# Shaping a minibinder for an Aureispira DUF547 protein

The target is a DUF547 domain-containing protein from an unclassified Aureispira, and the sequence used here may be just one domain of it.

Target sequence: MRTLTSILFFSCLFLSLTSKAAPIKDAAEFFNHADDFFKNYAINGNIKYANLKQDPSNLQPLIDFIGLTPVKSIDVYRRKAYLINCYNLVVIKAVLDNYPIKKVKDTNKFFKKDKHKIGNEMITLDHLEYKIIFKEYKDPRLHFVLVCAAKGCPPIPSFAYTPGDLNYQINKQCQLALDNPNFLYLEDKDGIVKLSPIFKWYKNDFFPSIIDFINAHRSQKLPSSYTLDYYEYDWNLNAWEEL

Starting minibinder, 76 residues: DRERELEEILRRLRRLKARLARRRRRARGDEDISVDYAEIMLFVTVSAFERARLGESGLSPAEFRAAIRRIEEVMR

The two are predicted to dock like this:
């Protein structure tokens, strides 16, 4: 039976075609290309990892640009939006390097040991998040836009963050996450608000309090009589799956 | 008294907002990361204060003063 050989040949041909995508030349082109990428590959907060494994042509030029472009060469006006997109794209690439998987089995290795080419340096995702992004931007809203490869993360949007819309986009993503009953829900029987463990792990970032932060961004205010509790984080891969 | 303390906090928040507006103008169109962060913190703090005046927030006047100090520290 030669069916397996035919599948491998088709996959090799498909990969050859994707290697011909034009290089991204500057930051403006990066944002346009990233926006097109998320539009096509992010659906309802999940990523089409299977499609990207078959044809990475929309992703690879973005990863190449990130690898070759020093962070400080991105002007200050664009830098925050650039770094948010950079983090999320590198997480997607890191998942693809291990795909197919049901979840990231060793999160310490994935975030704190595996290195990625960013700005001509080899750094971890943990370094990019905490030593670059949160070092410069002490913005608690970023916990809702810097995604991990898990369904428990706030949903990844179908657009790129852009310098001109950044504050609006971040506020909107906060609102969408906090209004989502899968992310924040009430147990009315017991008068309890069930929160993502993100609020517990980063409690000192949520200013001036967890509840007041939530109520500044959520469409409906939390009941004042309810107490806070936390649910267990869902580490399953944020893969878009056809049912 | 609580109302007097909340009036004092309101005056401090207005002054802080005016300080941030002046610093934003001095940035001459450039991004100022400290101003950006302070504006986010002020937005959330003002939202909490409005709810506190309506009896809908549990933050005390002391907690509001601590929040203002944290914003001022970011602006330095």
């Amino acid at each position: 039976m030669r069916t397996l050989t035919s599948i491998l040949f088709f996959s090799c041909l498909f990969l050859s075609l994707t290697s011909k995508a034009a290089p991204i030349k500057d930051a403006a082109e990066f944002f346009n290309h990233a926006d097109d990428f998320f539009k096509n590959y992010a659906i309802n907060g999940n990523i089409k990892y299977a499609n990207l494994k078959q044809d990475p042509s929309n992703l690879q030029p973005l990863i190449d640009f990130i690898g070759l472009t020093p962070v400080k060469s991105i002007d200050v006006y664009r830098r925050k939006a650039y770094l948010i997109n950079c983090y999320n794209l590198v997480v997607i690439k890191a998942v693809l390097d291990n795909y197919p998987i049901k979840k990231v089995k060793d999160t310490n290795k994935f975030f704190k040991k595996d290195k990625h080419k960013i700005g001509n340096e080899m750094i971890t995702l943990d370094h990019l998040e905490y030593k670059i992004i949160f070092k410069e931007y002490k913005d608690p809203r970023l916990h809702f836009v810097l995604v991990c490869a898990a369904k428990g993360c706030p949903p990844i949007p179908s657009f790129a963050y852009t310098p001109g819309d950044l504050n609006y986009q971040i506020n909107k993503q906060c609102q969408l996450a906090l209004d989502n009953p899968n992310f924040l829900y009430l147990e009315d029987k017991d008068g309890i608000v069930k929160l993502s463990p993100i609020f517990k792990w980063y409690k000192n970032d949520f200013f001036p309090s967890i509840i007041d932060f939530i109520n500044a961004h959520r469409s409906q205010k939390l009941p004042s009589s309810y107490t806070l509790d936390y649910y267990e984080y869902d580490w399953n891969l944020n893969a878009w799956e056809e049912l | 008294d609580r109302e007097r303390e909340l009036e004092e906090i309101l005056r401090r928040l207005r002054r802080l907002k005016a300080r941030l507006a002046r610093r934003r103008r001095r940035a001459r169109g450039d991004e100022d990361i400290s101003v950006d962060y302070a504006e986010i913190m002020l937005f959330v703090t003002v939202s909490a204060f409005e709810r506190a005046r309506l009896g809908e927030s549990g933050l005390s006047p002391a907690e509001f003063r601590a929040a203002i100090r944290r914003i001022e520290e970011v602006m330095r």

The site on the target draws on several stretches of chain. Val76, Tyr77 and Lys80 sit in a helix, while a largely charged run from Glu136 to Arg141 includes both helix and loop. Further along come the loop residues Phe207 and Pro208, a helical stretch from Asp212 to His217, and Lys221 and Ser224 in another loop.

All structures here are generated by a model, and all effects on binding are predicted from them, not measured. In each round, a script makes one or more replacements in the running best. That begins as the starting design, which the model cannot place on the target with confidence.

## Round 1: Arg51Tyr

In terms of binding the target, Arg51Tyr, in the binder's second helix, presumably makes the binder superior to the running best. The design now settles into a credible pose, with Tyr51 resting against the target's Asn215 and Lys221.

There are no reliable earlier contacts to compare, but the chemistry suggests a reason. Arginine would bring a positive charge close to Lys221, whereas tyrosine offers a neutral ring for the lysine's hydrocarbon stem to lie against. Tyr51 is carried forward.

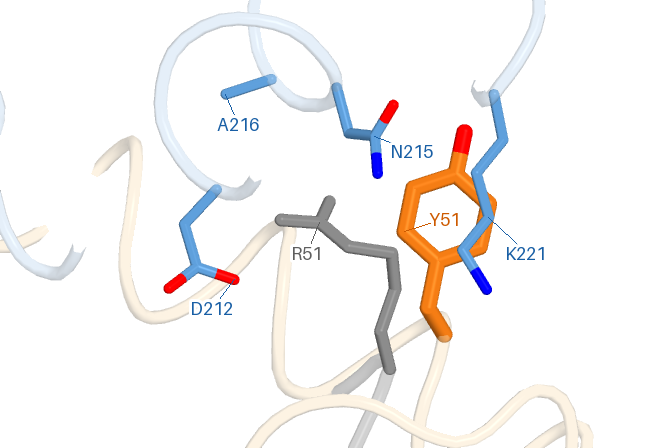
Arg51Tyr near Asp212, Asn215, Ala216 and Lys221, with the old side chain in gray, the new one in orange and the target's residues in blue. Each close-up shows one of several predicted models, with close polar atoms joined by dashes; the text goes by what most predictions agree on, which may be fewer bonds.

## Round 2: Tyr51Phe

The binder bearing Tyr51Phe is predicted to stick to the target worse than the running best. Phenylalanine keeps the contact with the target's Lys221 but no longer reaches Asn215.

The two side chains differ only by a hydroxyl group, so that polar tip probably helps the residue meet the asparagine, although no hydrogen bond is evident. Tyr51 stays.

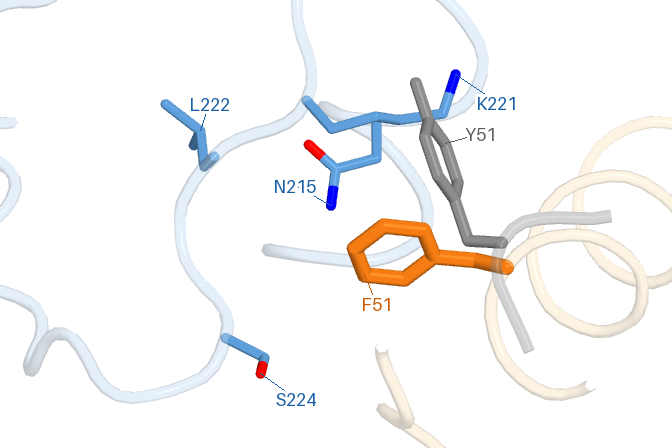
Tyr51Phe beside the target's Asn215, Lys221, Leu222 and Ser224.

## Round 3: Tyr37Arg

Here Tyr37Arg, also in the second helix, raises predicted binding by a wide margin. Old and new side chains both lie against the target's Lys138. Elsewhere, the binder's Ile40 loses touch with Pro140, and its Glu56 gives up a salt bridge with Lys221.

These contacts don't explain the gain. One possibility is that a long, flexible, positive side chain suits a stretch where Lys138 is flanked by the acidic Glu136 and Asp139, though it forms no salt bridge with either. Arg37 joins the running best.

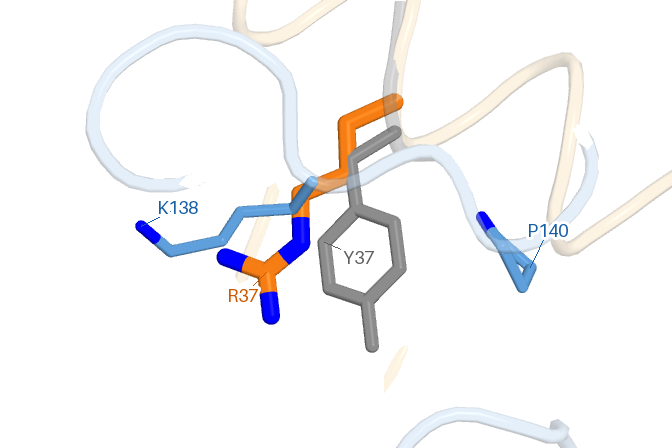
Tyr37Arg next to the target's Lys138 and Pro140.

## Round 4: Glu31Met

With Glu31Met, the binder is expected to be on par with the running best. Glu31, in the second helix, leans on the target's Val76, and methionine extends that contact to Tyr77.

A greasy side chain looks like a natural partner for valine and tyrosine, yet the wider contact brings no clear benefit, perhaps because this spot contributes little to the interface. Glu31 is retained.

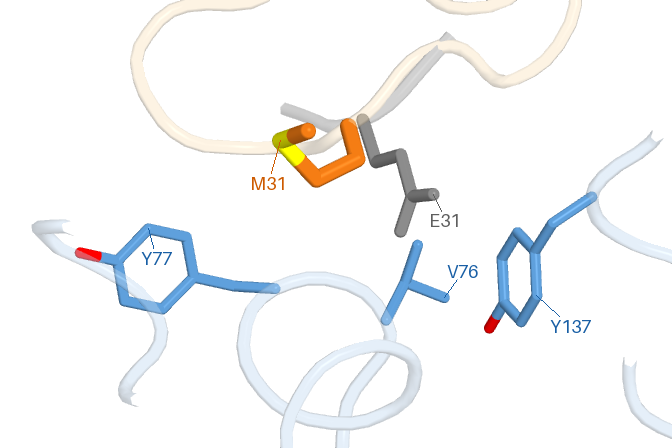
Glu31Met alongside the target's Val76, Tyr77 and Tyr137.

## Round 5: Asp30Glu/Ser34Lys/Leu59His

The binder carrying Asp30Glu/Ser34Lys/Leu59His sticks to the target better than the running best, according to the model. In the second helix, Asp30 has no lasting contact, but the longer Glu30 reaches a salt bridge with the target's Arg79, while also coming near the like-charged Glu136. Position 34 stays clear of the target as either serine or lysine.

In a binder loop, Leu59 sits against the target's Pro208 and Asp212. His59 lets go of the proline and hydrogen bonds to Asp212, giving the carboxylate a polar partner that leucine cannot provide. Either new polar interaction could help, but the replacements arrive together and none can be singled out. All three are kept.

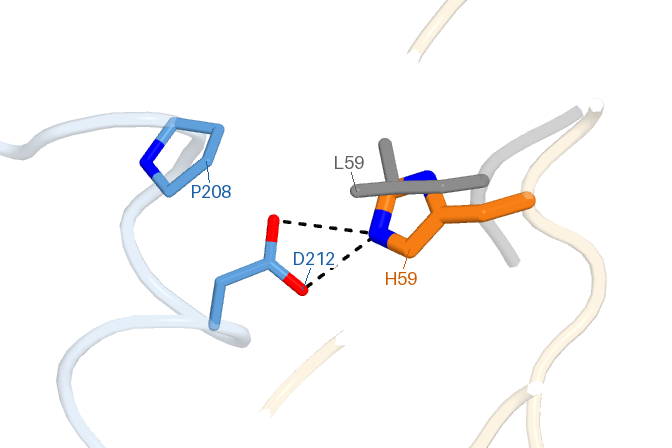
Leu59His with the target's Pro208 and Asp212.

## Round 6: Asp32Glu/Thr45Val

The pair Asp32Glu/Thr45Val, both in the second helix, raises computed binding. Asp32 makes no consistent contact, and Glu32 only grazes the target's Val76 and Tyr77. Thr45 just brushes Phe207 and Pro208, whereas Val45 nestles against both. The binder's Ala67, meanwhile, slips away from Phe207.

Valine is close to threonine in shape, with a methyl in place of the hydroxyl, which should suit two nonpolar rings. This round alone cannot divide the credit, and both replacements go forward.

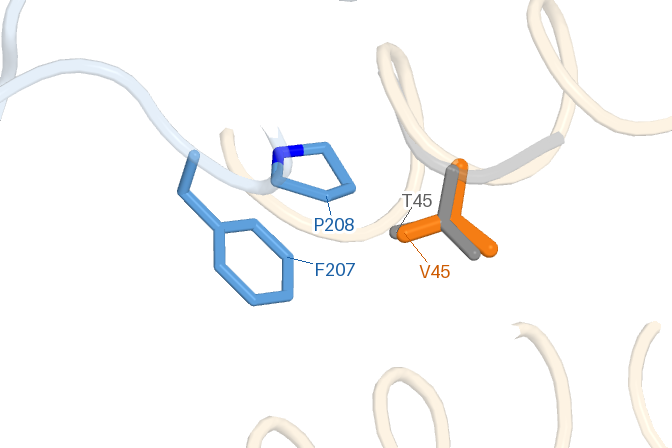
Thr45Val facing the target's Phe207 and Pro208.

## Round 7: Ile40Leu

Ile40Leu presumably leaves the binder inferior to the running best. Either residue at this second-helix position packs against the target's Asp139 and Arg141. Further off, the binder's Ile33 loses Val76, while Ala67 regains Phe207.

Leucine and isoleucine have the same atoms but branch at different points. The change in shape may nudge the helix enough to loosen its hold near Val76. Ile40 remains.

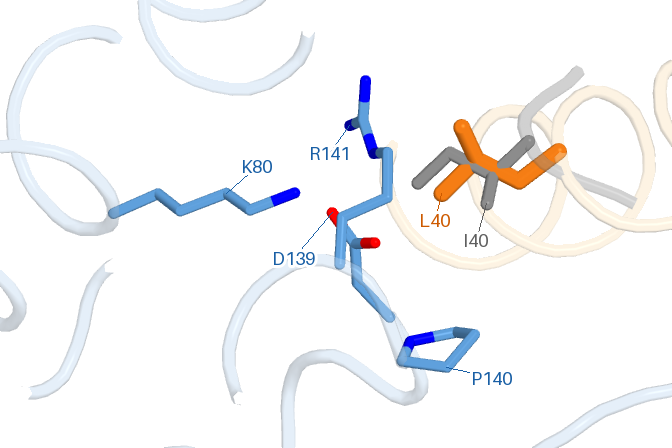
Ile40Leu among the target's Lys80, Asp139, Pro140 and Arg141.

## Round 8: Glu32Asp

The binder with Glu32Asp is predicted to stick to the target about as well as the running best. The shorter side chain drops the faint contact with the target's Val76 and Tyr77 at no apparent cost.

Because this undoes half of round 6, it points to Thr45Val as the source of that gain. The running best keeps Glu32.

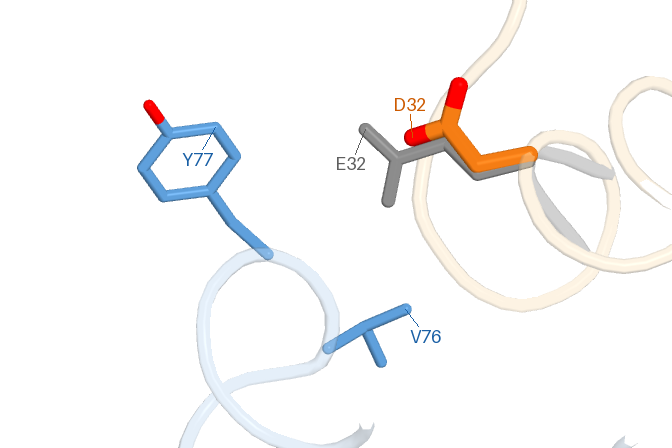
Glu32Asp near the target's Val76 and Tyr77.

## Round 9: Tyr51Gln

Here Tyr51Gln keeps modelled binding steady. Like tyrosine, glutamine lies against the target's Asn215 and Lys221, and it adds a hydrogen bond to Asn215. The binder's Glu56 loses its packing and backbone hydrogen bond with Lys221, and Ala67 touches Phe207 again.

These changes may offset one another. Taken with the arginine and phenylalanine results, the round suggests that position 51 needs an uncharged polar tip that reaches Asn215, and that a ring is optional. With no clear gain, Tyr51 stays.

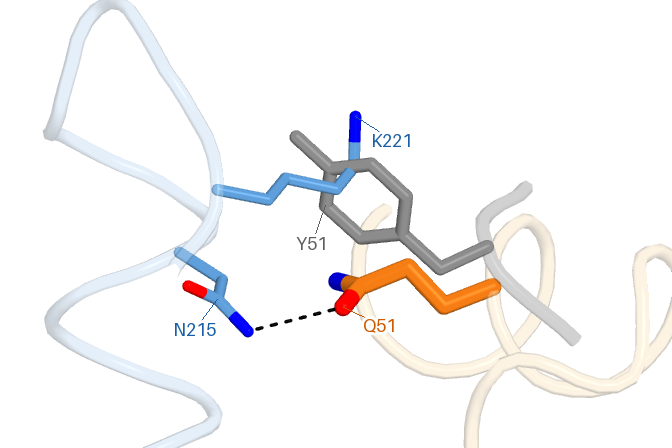
Tyr51Gln beside the target's Asn215 and Lys221.

## Round 10: Ile40Asp

As a partner for the target, the Ile40Asp variant is likely inferior to the running best, going by the prediction. Where isoleucine packs on the target's Asp139 and Arg141, aspartate forms a salt bridge with the arginine but also sits near the negative Asp139. The binder's Glu56 stops packing on Lys221, and Ala67 picks up Phe207.

Repulsion and lost packing plausibly outweigh the salt bridge. A charge that complements one neighbor can be a poor match for the next. Ile40 is retained.

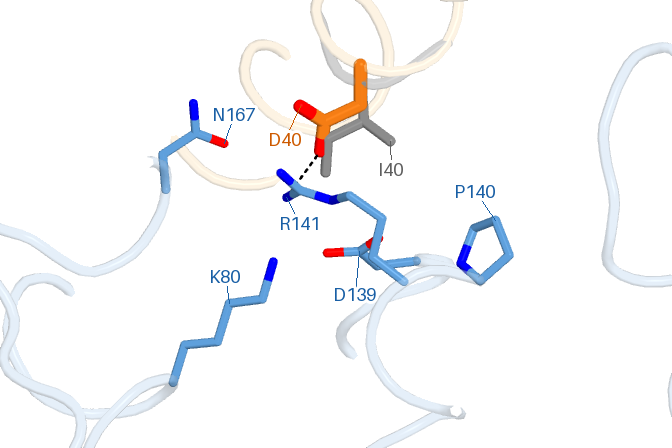
Ile40Asp with the target's Lys80, Asp139, Pro140, Arg141 and Asn167.

## Round 11: Arg37Ile

The binder bearing Arg37Ile is expected to stick to the target far worse than the running best. Isoleucine contacts the target's Tyr137 instead of Lys138. At a distance, the binder's Glu56 loses both its backbone hydrogen bond and its packing with Lys221, though Ala67 gains Phe207.

Isoleucine lacks arginine's reach and charge. Reach alone is unlikely to be the explanation, since tyrosine touches Lys138 and also fares much worse than arginine. Arg37 stays.

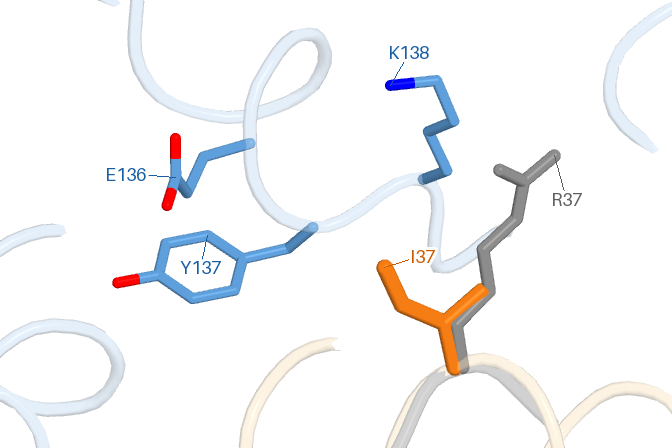
Arg37Ile by the target's Glu136, Tyr137 and Lys138.

## Round 12: Met41Phe

Met41Phe, in the second helix, lowers predicted binding. Methionine rests on the target's Phe207, while phenylalanine touches Phe207, Pro208 and Asp212, with the binder in a different pose.

The rigid ring may not fit where flexible methionine does, pushing the binder into a less favorable position despite the broader local contact. Met41 is kept.

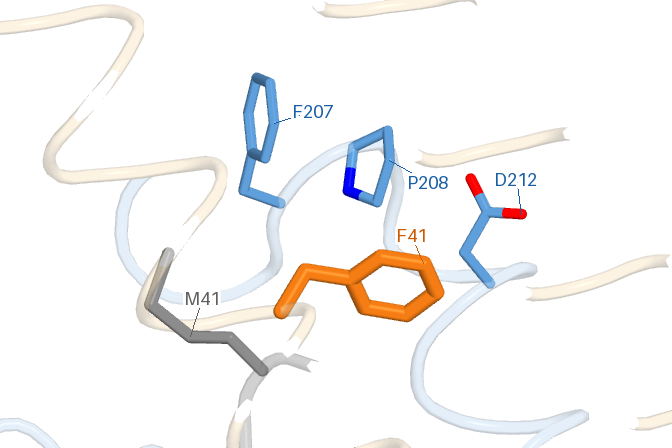
Met41Phe near the target's Phe207, Pro208 and Asp212.

## Round 13: Ile40Asn/Arg70Ile

For binding the target, Ile40Asn/Arg70Ile presumably puts the binder on par with the running best. Asn40 only skims the target's Asp139, Arg141 and Asn167, in place of isoleucine's firmer packing on the first two. In the binder's third helix, Ile70 lies on Phe207 as Arg70 does, and Ala67 joins it there.

Neutral asparagine avoids the repulsion that aspartate meets. Both replacements may be harmless, or a gain from one may mask a loss from the other. Neither is adopted.

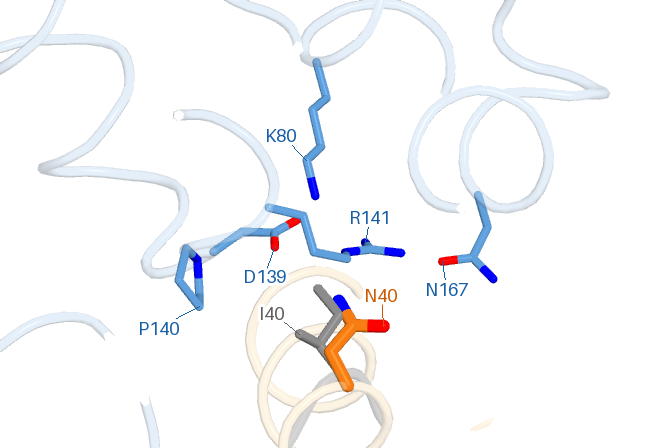
Ile40Asn among the target's Lys80, Asp139, Pro140, Arg141 and Asn167.

## Round 14: Arg37Trp

With Arg37Trp, the binder is computed to stick to the target much worse than the running best. Tryptophan still meets the target's Lys138, but the binder's Tyr51 loses Asn215, and Glu56 comes away from Lys221 entirely.

Tyrosine, isoleucine and tryptophan all fall well short of arginine, so hydrophobic bulk seems to be no substitute. Charge or flexibility is the likelier advantage, although the contacts don't settle which. Arg37 remains.

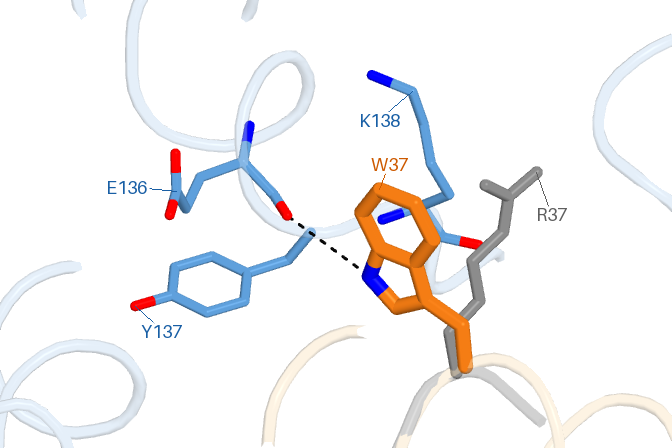
Arg37Trp next to the target's Glu136, Tyr137 and Lys138.

## Round 15: Ile33Val/Ile40Asn/Glu56Leu

Here Ile33Val/Ile40Asn/Glu56Leu sharply lowers predicted binding, and the model no longer finds a dependable pose. In the running best, Ile33 in the second helix packs against the target's Val76, Glu136 and Tyr137. Ile40 covers Asp139 and Arg141, and the loop residue Glu56 holds Lys221 through packing and a backbone hydrogen bond.

Disturbing three separate footholds at once may be too much. Asn40 is tolerated in round 13, but with a different companion, so no single replacement can be blamed. All three are discarded.

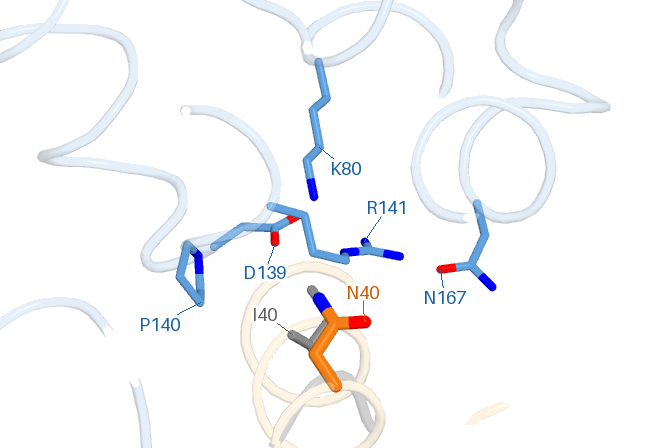
Ile40Asn, with the variant laid onto the earlier design's pose, near the target's Lys80, Asp139, Pro140, Arg141 and Asn167.

## Round 16: Ile33Ala

Ile33Ala presumably makes the binder inferior to the running best at holding the target. Alanine loses the target's Val76 and Tyr137 and keeps only a glancing contact with Glu136. The binder's Val44 gains Phe213, and Glu30 is no longer close to the like-charged Glu136.

Those seemingly helpful shifts do not compensate. Isoleucine probably fills a space between two target segments that a lone methyl group cannot span, and it stays.

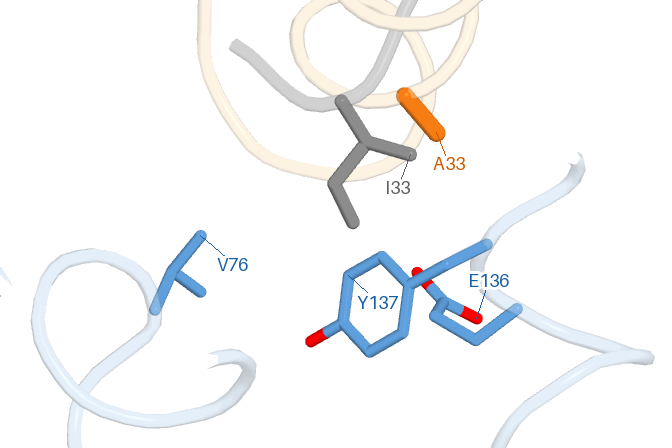
Ile33Ala with the target's Val76, Glu136 and Tyr137.

## The best design

The best design overall is the one from round 6, carrying Asp30Glu/Asp32Glu/Ser34Lys/Tyr37Arg/Thr45Val/Arg51Tyr/Leu59His. It is predicted to bind far better than the starting design, and its interface is modelled with confidence.

Final sequence: DRERELEEILRRLRRLKARLARRRRRARGEEEIKVDRAEIMLFVVVSAFEYARLGESGHSPAEFRAAIRRIEEVMR

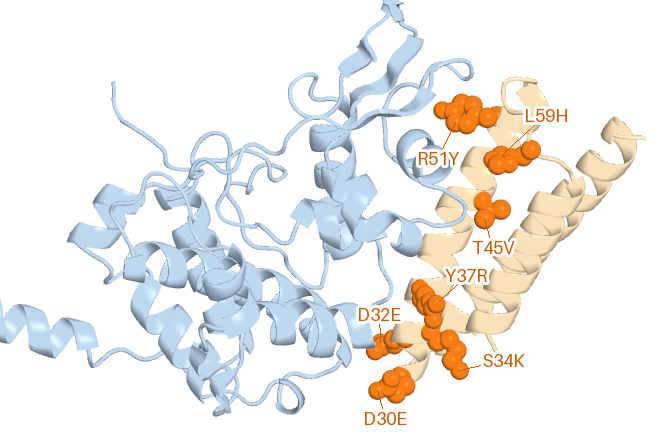
The whole final complex, with the target in pale blue, the binder in pale orange and the side chains that differ from the start as orange spheres.

## What this target wants from a binder

The predictions favor a binder whose second helix carries most of the interface. At one end, position 33 wants a substantial hydrophobic side chain such as isoleucine against the target's Val76, Glu136 and Tyr137. Position 37, beside Lys138, strongly prefers arginine to the others tried. Isoleucine suits position 40, over Asp139 and Arg141, and asparagine may be tolerable.

In the middle, flexible Met41 and compact, nonpolar Val45 are favored against the target's Phe207, which the binder's Arg70 and Ile71 also touch. The binder's Phe43, Val44, Ser47 and Ala48 cover the surface around Asp212, Ala216 and His217, though they go untested. Position 51 wants an uncharged polar side chain, tyrosine or glutamine, that reaches both Asn215 and Lys221. From the loop, Glu56 and His59 hydrogen bond to Lys221 and Asp212 respectively, but neither is tested alone.

The predictions argue against alanine at 33, aromatic residues or isoleucine at 37, leucine or aspartate at 40, phenylalanine at 41, and arginine or phenylalanine at 51. Extra contact at 31 or 32 makes little difference. Across this site, a side chain's shape and its fit with all its neighbors appear to matter more than how much of the target it touches.